The target is a YbaB/EbfC DNA-binding family protein from Pseudonocardiaceae.

Target sequence: MSGVDRRNVDMLRNEFERQMTNFAENQKRINEVTATAVSPRRELSVTLGPQGTLMELNFLSSAYRRLAKNELSELVMKTIADARGKLNDQLAEIMTPMMPPGLDIKAVLEGKVSAEKLAPDESRLPALLRERLNRG

Starting binder: MSEKEKREKKQKEIFKELYEASSELLEIYIEIQKKAPPGNSEKIYKSFRNDLFEIILVYFLKLLS

The two are predicted to dock like this:
Amino acid sequence: MSGVDRRNVDMLRNEFERQMTNFAENQKRINEVTATAVSPRRELSVTLGPQGTLMELNFLSSAYRRLAKNELSELVMKTIADARGKLNDQLAEIMTPMMPPGLDIKAVLEGKVSAEKLAPDESRLPALLRERLNRG
Amino acid sequence: MSEKEKREKKQKEIFKELYEASSELLEIYIEIQKKAPPGNSEKIYKSFRNDLFEIILVYFLKLLS
Repeated sequence: MSGVDRRNVDMLRNEFERQMTNFAENQKRINEVTATAVSPRRELSVTLGPQGTLMELNFLSSAYRRLAKNELSELVMKTIADARGKLNDQLAEIMTPMMPPGLDIKAVLEGKVSAEKLAPDESRLPALLRERLNRG
Repeated sequence: MSEKEKREKKQKEIFKELYEASSELLEIYIEIQKKAPPGNSEKIYKSFRNDLFEIILVYFLKLLS
């Protein structure tokens, strides 16, 4: 193997190692992310966890006693959506250094781009690797 | 098992699967790089990086599910 070939192979190995290190470091950050949103008049707050699970719903004032049922429901849903936007912003910030330039990480997190569309070309991958990529 | 312990186990399994998938991709690209004309090395590197990023995204989304 020539010195040029060795350098080129080393570049591949270095990229692999860098990305594995980055992923391991960011796994912990991703699993600890939470996001809190407060409704416009501070009627309530919502906190979401890493998987988007509802962790807290706090009524911050007595406004909930005066809102119609449909108004309260809409306010809760809007505040959850606001918290999800904040959660996705934080996740995108963590993942952007790990992703290709130009990939819209926010669009992926919002479900606007499917993971199947992003999958590598199967013709270049062993069957076992394709199975790993398709497992849910 | 505590919720923390469940997350740590899931993290280890996801990283193990990512590492194995990425290692297979790396070996494929090492062979491609060794056989390629000298002028193709940057193109091959960029292709590897893009495929690796796509694998990483798949496993990142598994962390969120």

All structures and binding effects here were inferred by computation rather than observed in experiments.

## Candidate 1: F53R and V58K

In the binder's second helix, F53 lay against target M98, M99 and P100, and V58 against target L133. When introduced together, the mutations had no real effect on predicted binding. R53 kept only P100, while K58 stayed on L133 and hydrogen-bonded to its backbone. The phenylalanine's methionine contacts appeared dispensable.

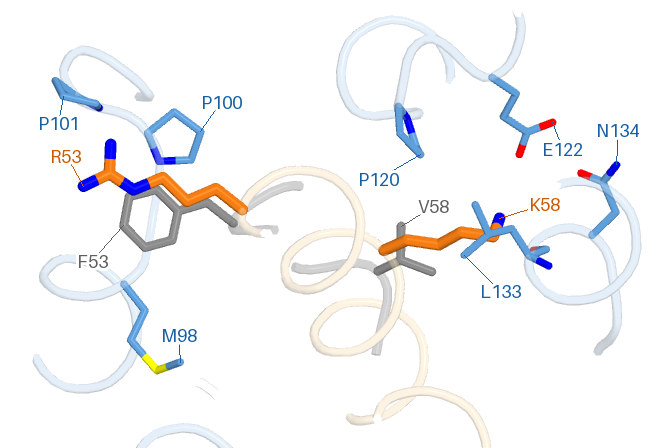
F53R and V58K near target M98, P100 and L133, with old side chains gray, new ones orange and target residues blue. Here and below, any dashes link polar atoms that lie close in one sampled model; the text goes by what most predictions agree on, which may be fewer bonds.

## Candidate 2: E20L and Y29V

On the first helix, E20 formed a salt bridge with target R132, and Y29 grazed target L12. Checked in silico, the pair looked like a wash. L20 rested against R132 and V29 against L12, so nonpolar contact may have offset the lost charge pair.

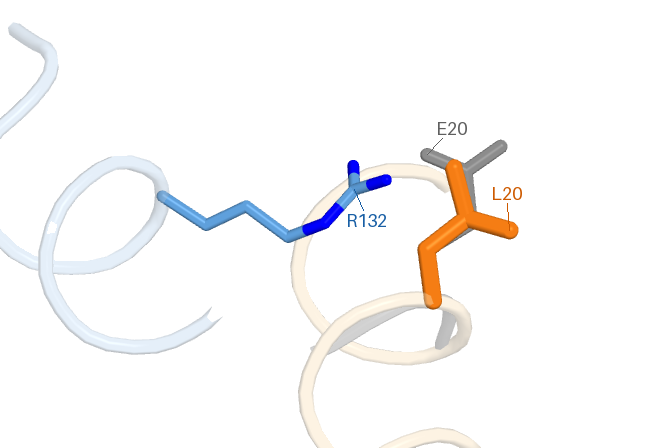
E20L beside target R132.

## Candidate 3: E24N, Y29F and R49Q

First-helix E24 also paired with target R132, Y29 brushed target L12, and second-helix R49 leaned on target E15. Against the current lead, still the starting binder, the prediction came back equivalent. N24 had no lasting partner, F29 remained marginal, and Q49 hydrogen-bonded to E15. This salt bridge seemed expendable too.

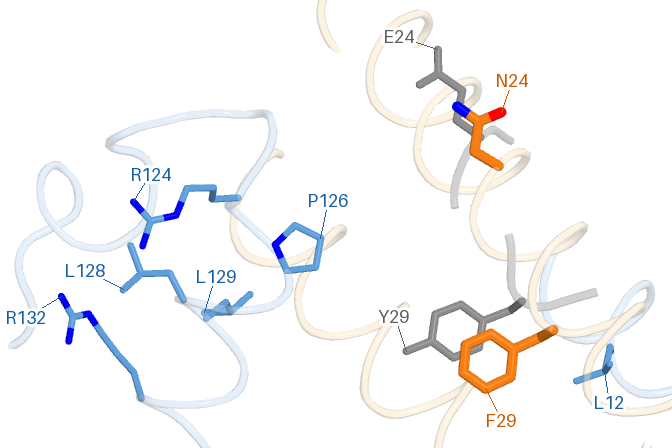
E24N and Y29F with target L12, R124, L129 and R132.

## Candidate 4: Y59E and K62L

Late in the second helix, Y59 touched target F23 and L133 and hydrogen-bonded to the backbone of target R132. K62 bonded to the backbone of target R135. It would seem that these mutations left predicted affinity where it was. E59 kept only F23 and L62 came away, suggesting that those bonds to the target's tail added little.

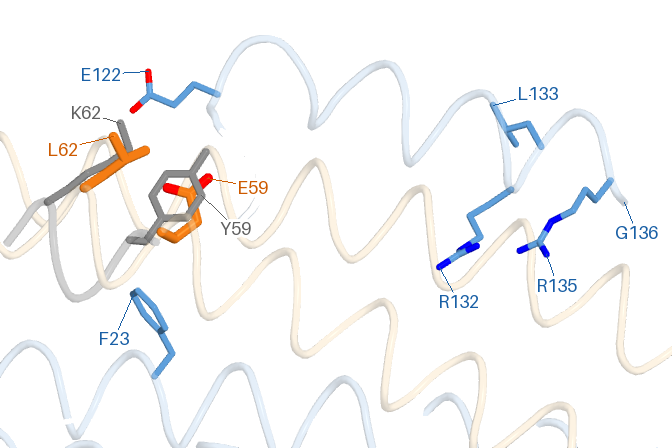
Y59E and K62L with target F23, R132, L133 and R135.

## Candidate 5: L18Y and E24L

In the first helix, L18 sat against target M20 and F23, and E24 held its salt bridge to target R132. The change seemed to do nothing for modelled binding. Y18 added a hydrogen bond to the backbone of target Q19, and L24 met target L128, L129 and R132. Binder Q11 and S22 lost some packing, possibly cancelling those gains.

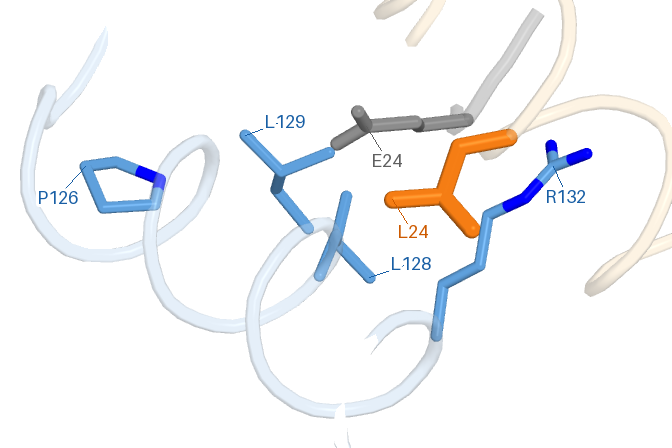
E24L among target P126, L128, L129 and R132.

## Candidate 6: R7K and E54W

R7, early in the first helix, skimmed target N31, while E54 in the second lay against target P120. In this binder, the mutations improved predicted binding, and both were carried forward as the current lead. K7 remained peripheral, but W54 spread across target L118, A119 and P120. A broad ring suits that nonpolar stretch better than a carboxylate, making tryptophan the likelier contributor, although it was not tested alone.

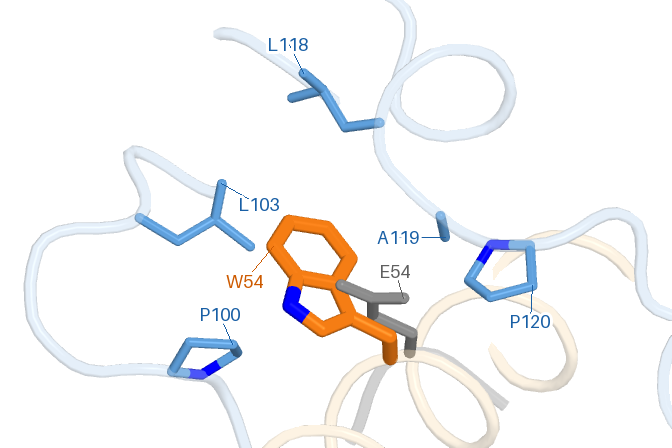
E54W against target L118, A119 and P120.

## Candidate 7: K34L and L63V

K34, at the far end of the first helix, only just reached target M1 and V9. L63, near the binder's C-terminus, touched target Q27 and bonded through its backbone to target Q51. The computed result was a draw. L34 met target M1, D5 and V9, and V63 added target F23 and I30 while keeping the backbone bond. The contacts do not explain why this brought no gain.

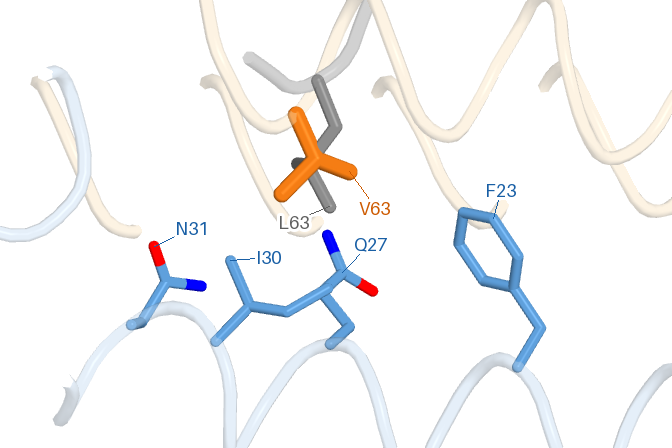
L63V near target F23, Q27 and I30.

## Candidate 8: E24K and F53D

In the current lead, E24 made just a glancing contact with target L129, and F53 covered target M99 and P100. The mutant was predicted to be on par with that lead. K24 found no stable partner and D53 retained P100. Position 53 had now tolerated either charge, suggesting that it lay at the rim of the interface.

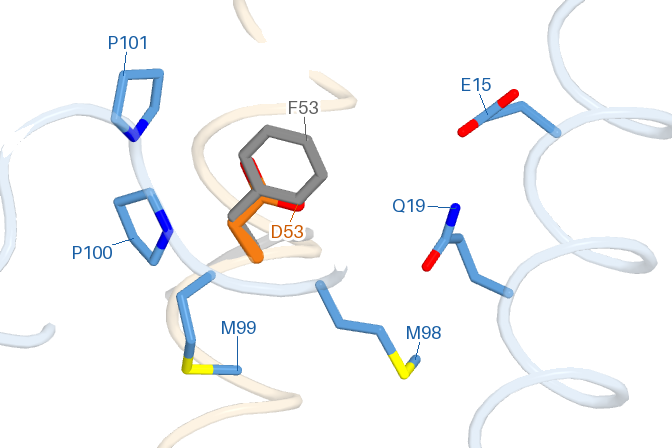
F53D near target M98, M99 and P100.

## Candidate 9: L61W and L64Q

At the end of the second helix, L61 contacted target V108 and L64 contacted target L91. These mutations appeared to lower predicted affinity. W61 reached target V108 and A115, but Q64 only brushed target I30, Q51 and L91, and binder F60 lost target M99. A polar amide may have suited this greasy patch poorly, or the tryptophan may have been too bulky.

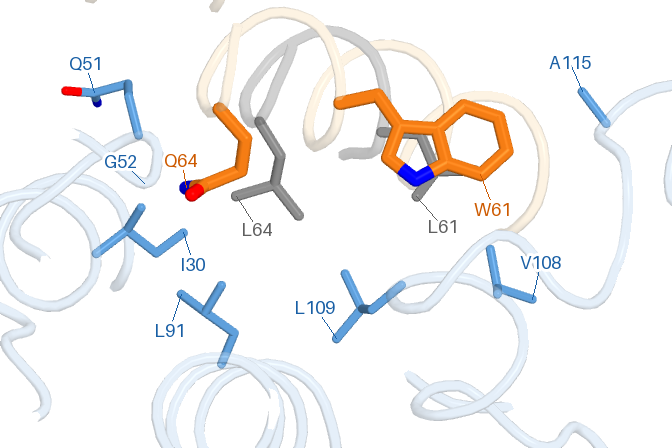
L61W and L64Q with target I30, L91, V108 and A115.

## Candidate 10: I28E, R49Q and F53S

First-helix I28 hardly reached target L129. On the second helix, R49 met target E15, and F53 met target M99 and P100. The change seemed to help in the model, and all three mutations entered the current lead. E28 touched target P126, while Q49 and S53 kept their predecessors' partners. Binder L25 gained target P126 and binder L57 gained target L103. The helices may have seated better, but no single mutation could be credited.

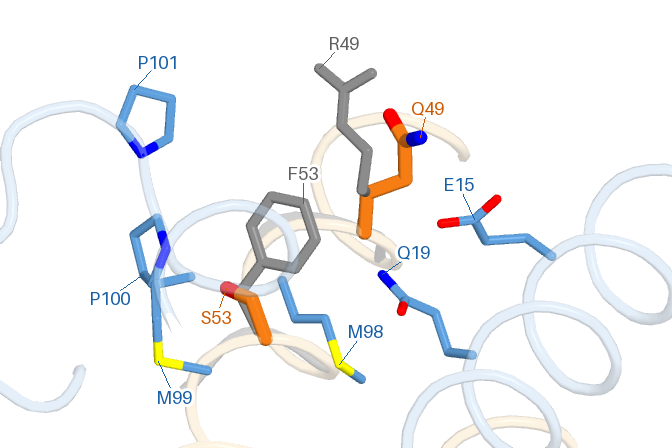
F53S and R49Q with target E15, M99 and P100.

## Candidate 11: E20L and I55S

E20 was still paired with target R132, and second-helix I55 rested on target L129. Once introduced, the mutations made no appreciable difference to predicted binding. L20 only grazed target L128, S55 lost contact, and binder E28 left target P126. Neither original side chain appeared essential.

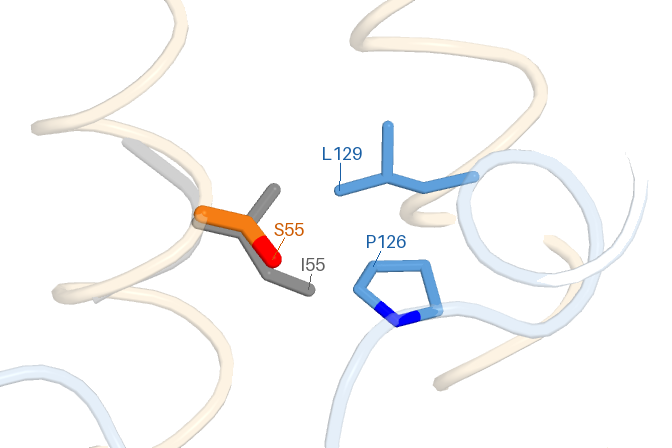
I55S near target P126 and L129.

## Candidate 12: I14V, Y19L and E20A

Along the first helix, I14 touched target F23, Y19 touched target F16 and M20, and E20 paired with target R132. In silico, the trio looked like an even trade. V14 kept F23, L19 kept only M20, and A20 had no regular contact. Smaller hydrophobic side chains apparently sufficed at 14 and 19.

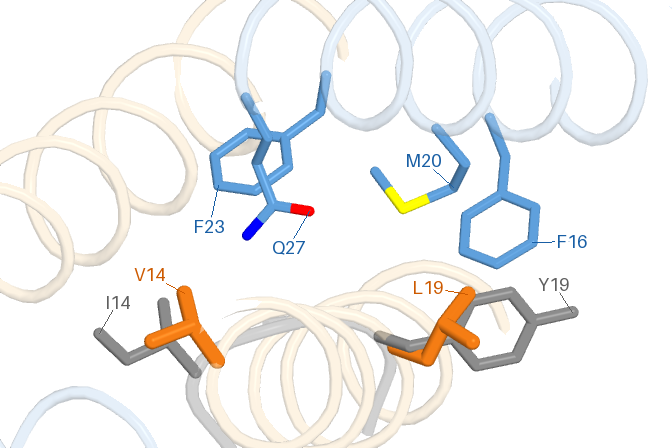
Y19L and I14V with target F16, M20 and F23.

## Candidate 13: Y19R and E28F

On the same helix, Y19 lay over target F16 and M20, and E28 against target P126. Compared with the current lead, the computed outcome was about equal. R19 preserved both contacts, probably through its long aliphatic stem, and formed a salt bridge with target E17. F28 met target R124 and P126, but binder L25 lost P126, perhaps offsetting the additions.

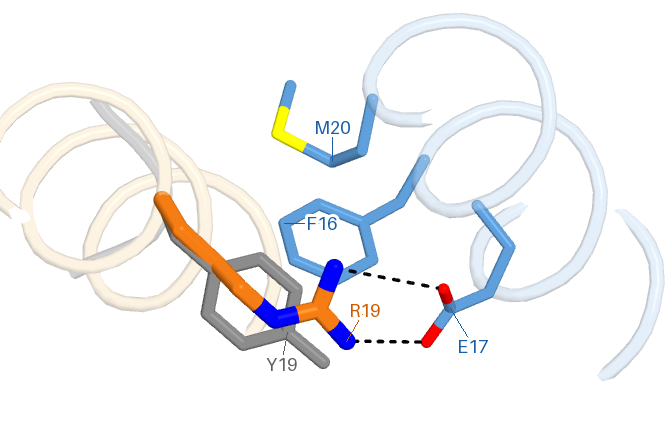
Y19R with target F16, E17 and M20.

## Candidate 14: K7F and D51L

First-helix K7 touched target N31, while second-helix D51 sat at the fringe of target P120 and R124. It would seem that the pair raised predicted affinity, and both mutations joined the current lead. F7 nestled against target I30, N31, P50 and Q51, and L51 against target P120 and L125. Binder E8 also gained a hydrogen bond to target N31. Each mutation replaced a charge with a hydrophobic group beside a proline-containing loop, so either could have contributed.

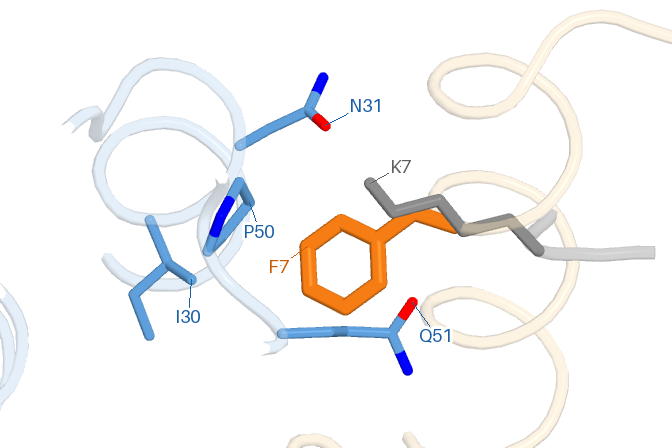
K7F among target I30, N31, P50 and Q51.

## Candidate 15: Q11N and W54F

First-helix Q11 hydrogen-bonded with target Q27 and lay against target N31. W54 covered target P100, L118, A119 and P120. The change seemed to hurt modelled binding. N11 bonded to both Q27 and N31, but binder E8 lost its own bond to N31, and F54 no longer reached P100. Binder L57 and F60 also lost target L103 and L91, respectively. Shortening either side chain may have disturbed the fit.

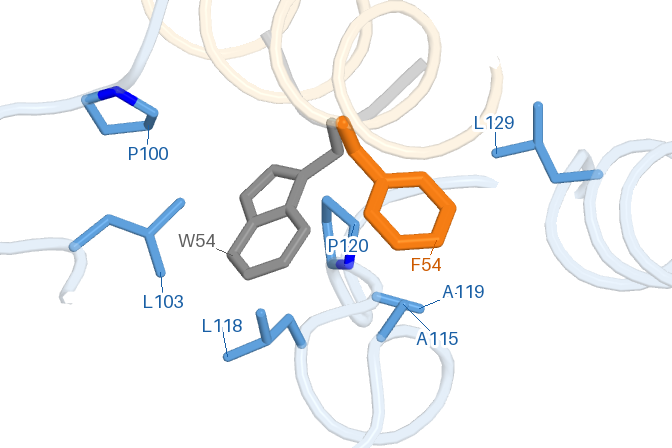
W54F with target P100, L118, A119 and P120.

## Candidate 16: L26W and L63S

L26, in the first helix, sat among target L12, R13 and F16, and L63 made its backbone bond to target Q51. When introduced, these mutations left predicted binding essentially unchanged. W26 kept the same partners, while S63 merely brushed Q51. Position 26 apparently had room for a larger ring but found no new partner.

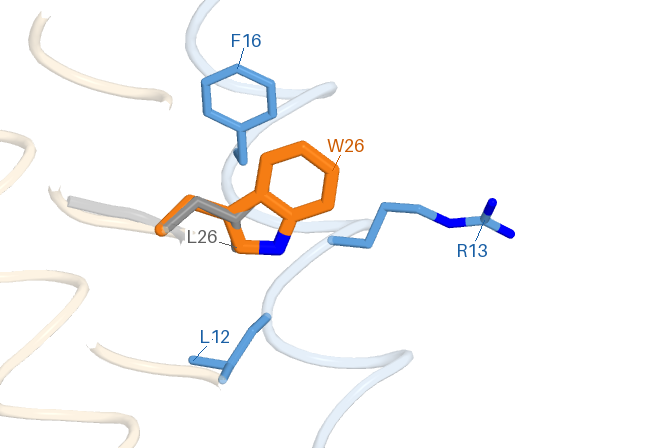
L26W against target L12, R13 and F16.

## Candidate 17: Q11N and S22F

Q11 engaged target Q27 and N31, and the small S22, midway along the first helix, lay against target F16 and M20. Checked computationally, this looked like a major downgrade. F22 added target Q19, but binder F7 lost target I30, binder S23 lost target F16, and the bond from binder E8 to target N31 disappeared again as N11 bonded there. The ring may have wedged the helices apart. Still, Q11N featured in both this decline and candidate 15's, so S22F could not be blamed alone.

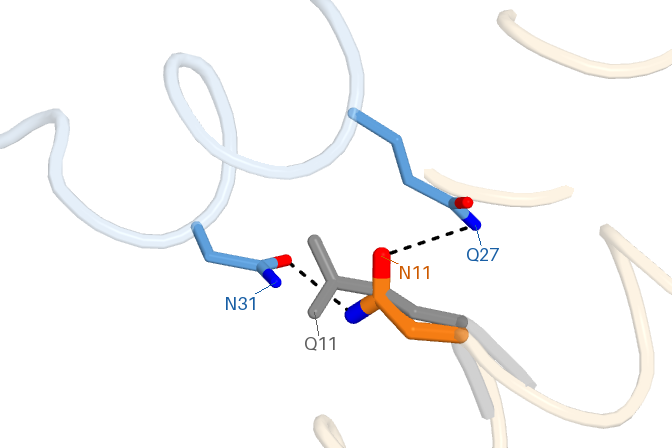
Q11N beside target Q27 and N31.

## Candidate 18: F7R, S53R and V58Y

F7 contacted target I30, N31, P50 and Q51. In the second helix, S53 touched target P100, and V58 touched target L129, R132 and L133. The prediction came out worse than the current lead. R7 hydrogen-bonded to N31 but lost I30, R53 kept P100, and Y58 shifted to target L133 and G136. Since arginine at 53 had been tolerated in candidate 1, losing the ring at 7 or adding bulk at 58 seemed the likelier cause.

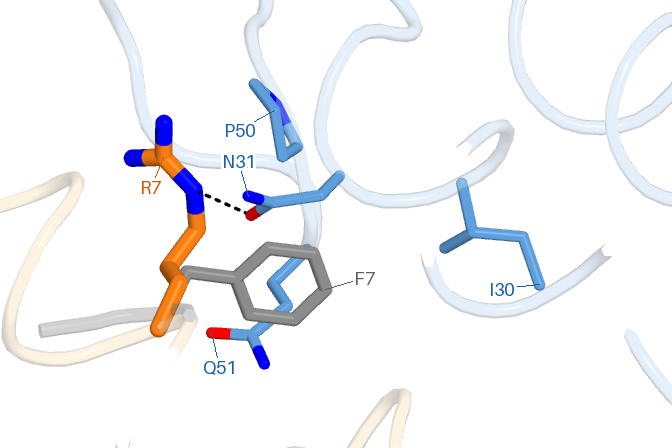
F7R with target I30, N31, P50 and Q51.

## The final design and the target's preferences

Candidate 14 was the best overall, carrying R7F, I28E, R49Q, D51L, F53S and E54W relative to the start. It was predicted to bind far better than the starting binder, with a confidently modelled interface.

Final binder: MSEKEKFEKKQKEIFKELYEASSELLEEYIEIQKKAPPGNSEKIYKSFQNLLSWIILVYFLKLLS

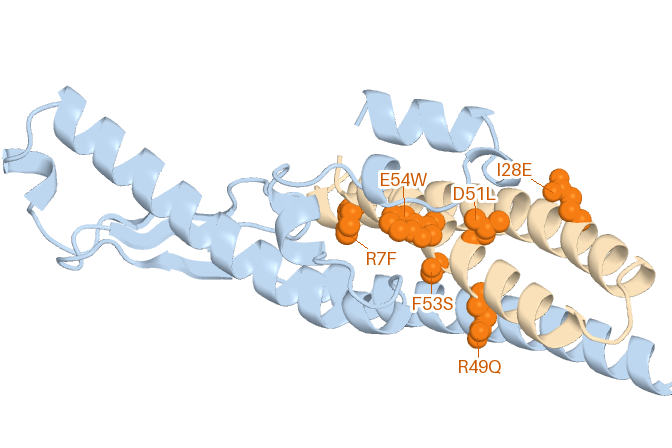
The whole final complex, with the target pale blue, the binder pale orange and side chains that differ from the start as orange spheres.

The predictions favor a largely hydrophobic interface spread over both binder helices. On the first, F15, L18 and L26 covered the target strip containing L12, F16, M20 and F23. On the second, I56, L57, F60, L61 and L64 met target residues including L91, M95, M99, L103 and V108. Several of these binder positions were never varied, so their role rests on modelled contacts alone.

The favored additions were an aromatic at binder 7 for target I30 and P50, leucine at 51 for target P120 and L125, and tryptophan at 54 for target L118 to P120, though each arrived alongside another mutation. Polar side chains were acceptable at binder 28, 49 and 53, and salt bridges to target R132 appeared optional.

The predictions also favor keeping glutamine at binder 11, a small residue at 22 and leucines at 61 and 64. Combinations that shortened 11 or 54, put large rings at 22, 58 or 61, made 64 polar or returned arginine to 7 fared worse, and are the ones to avoid.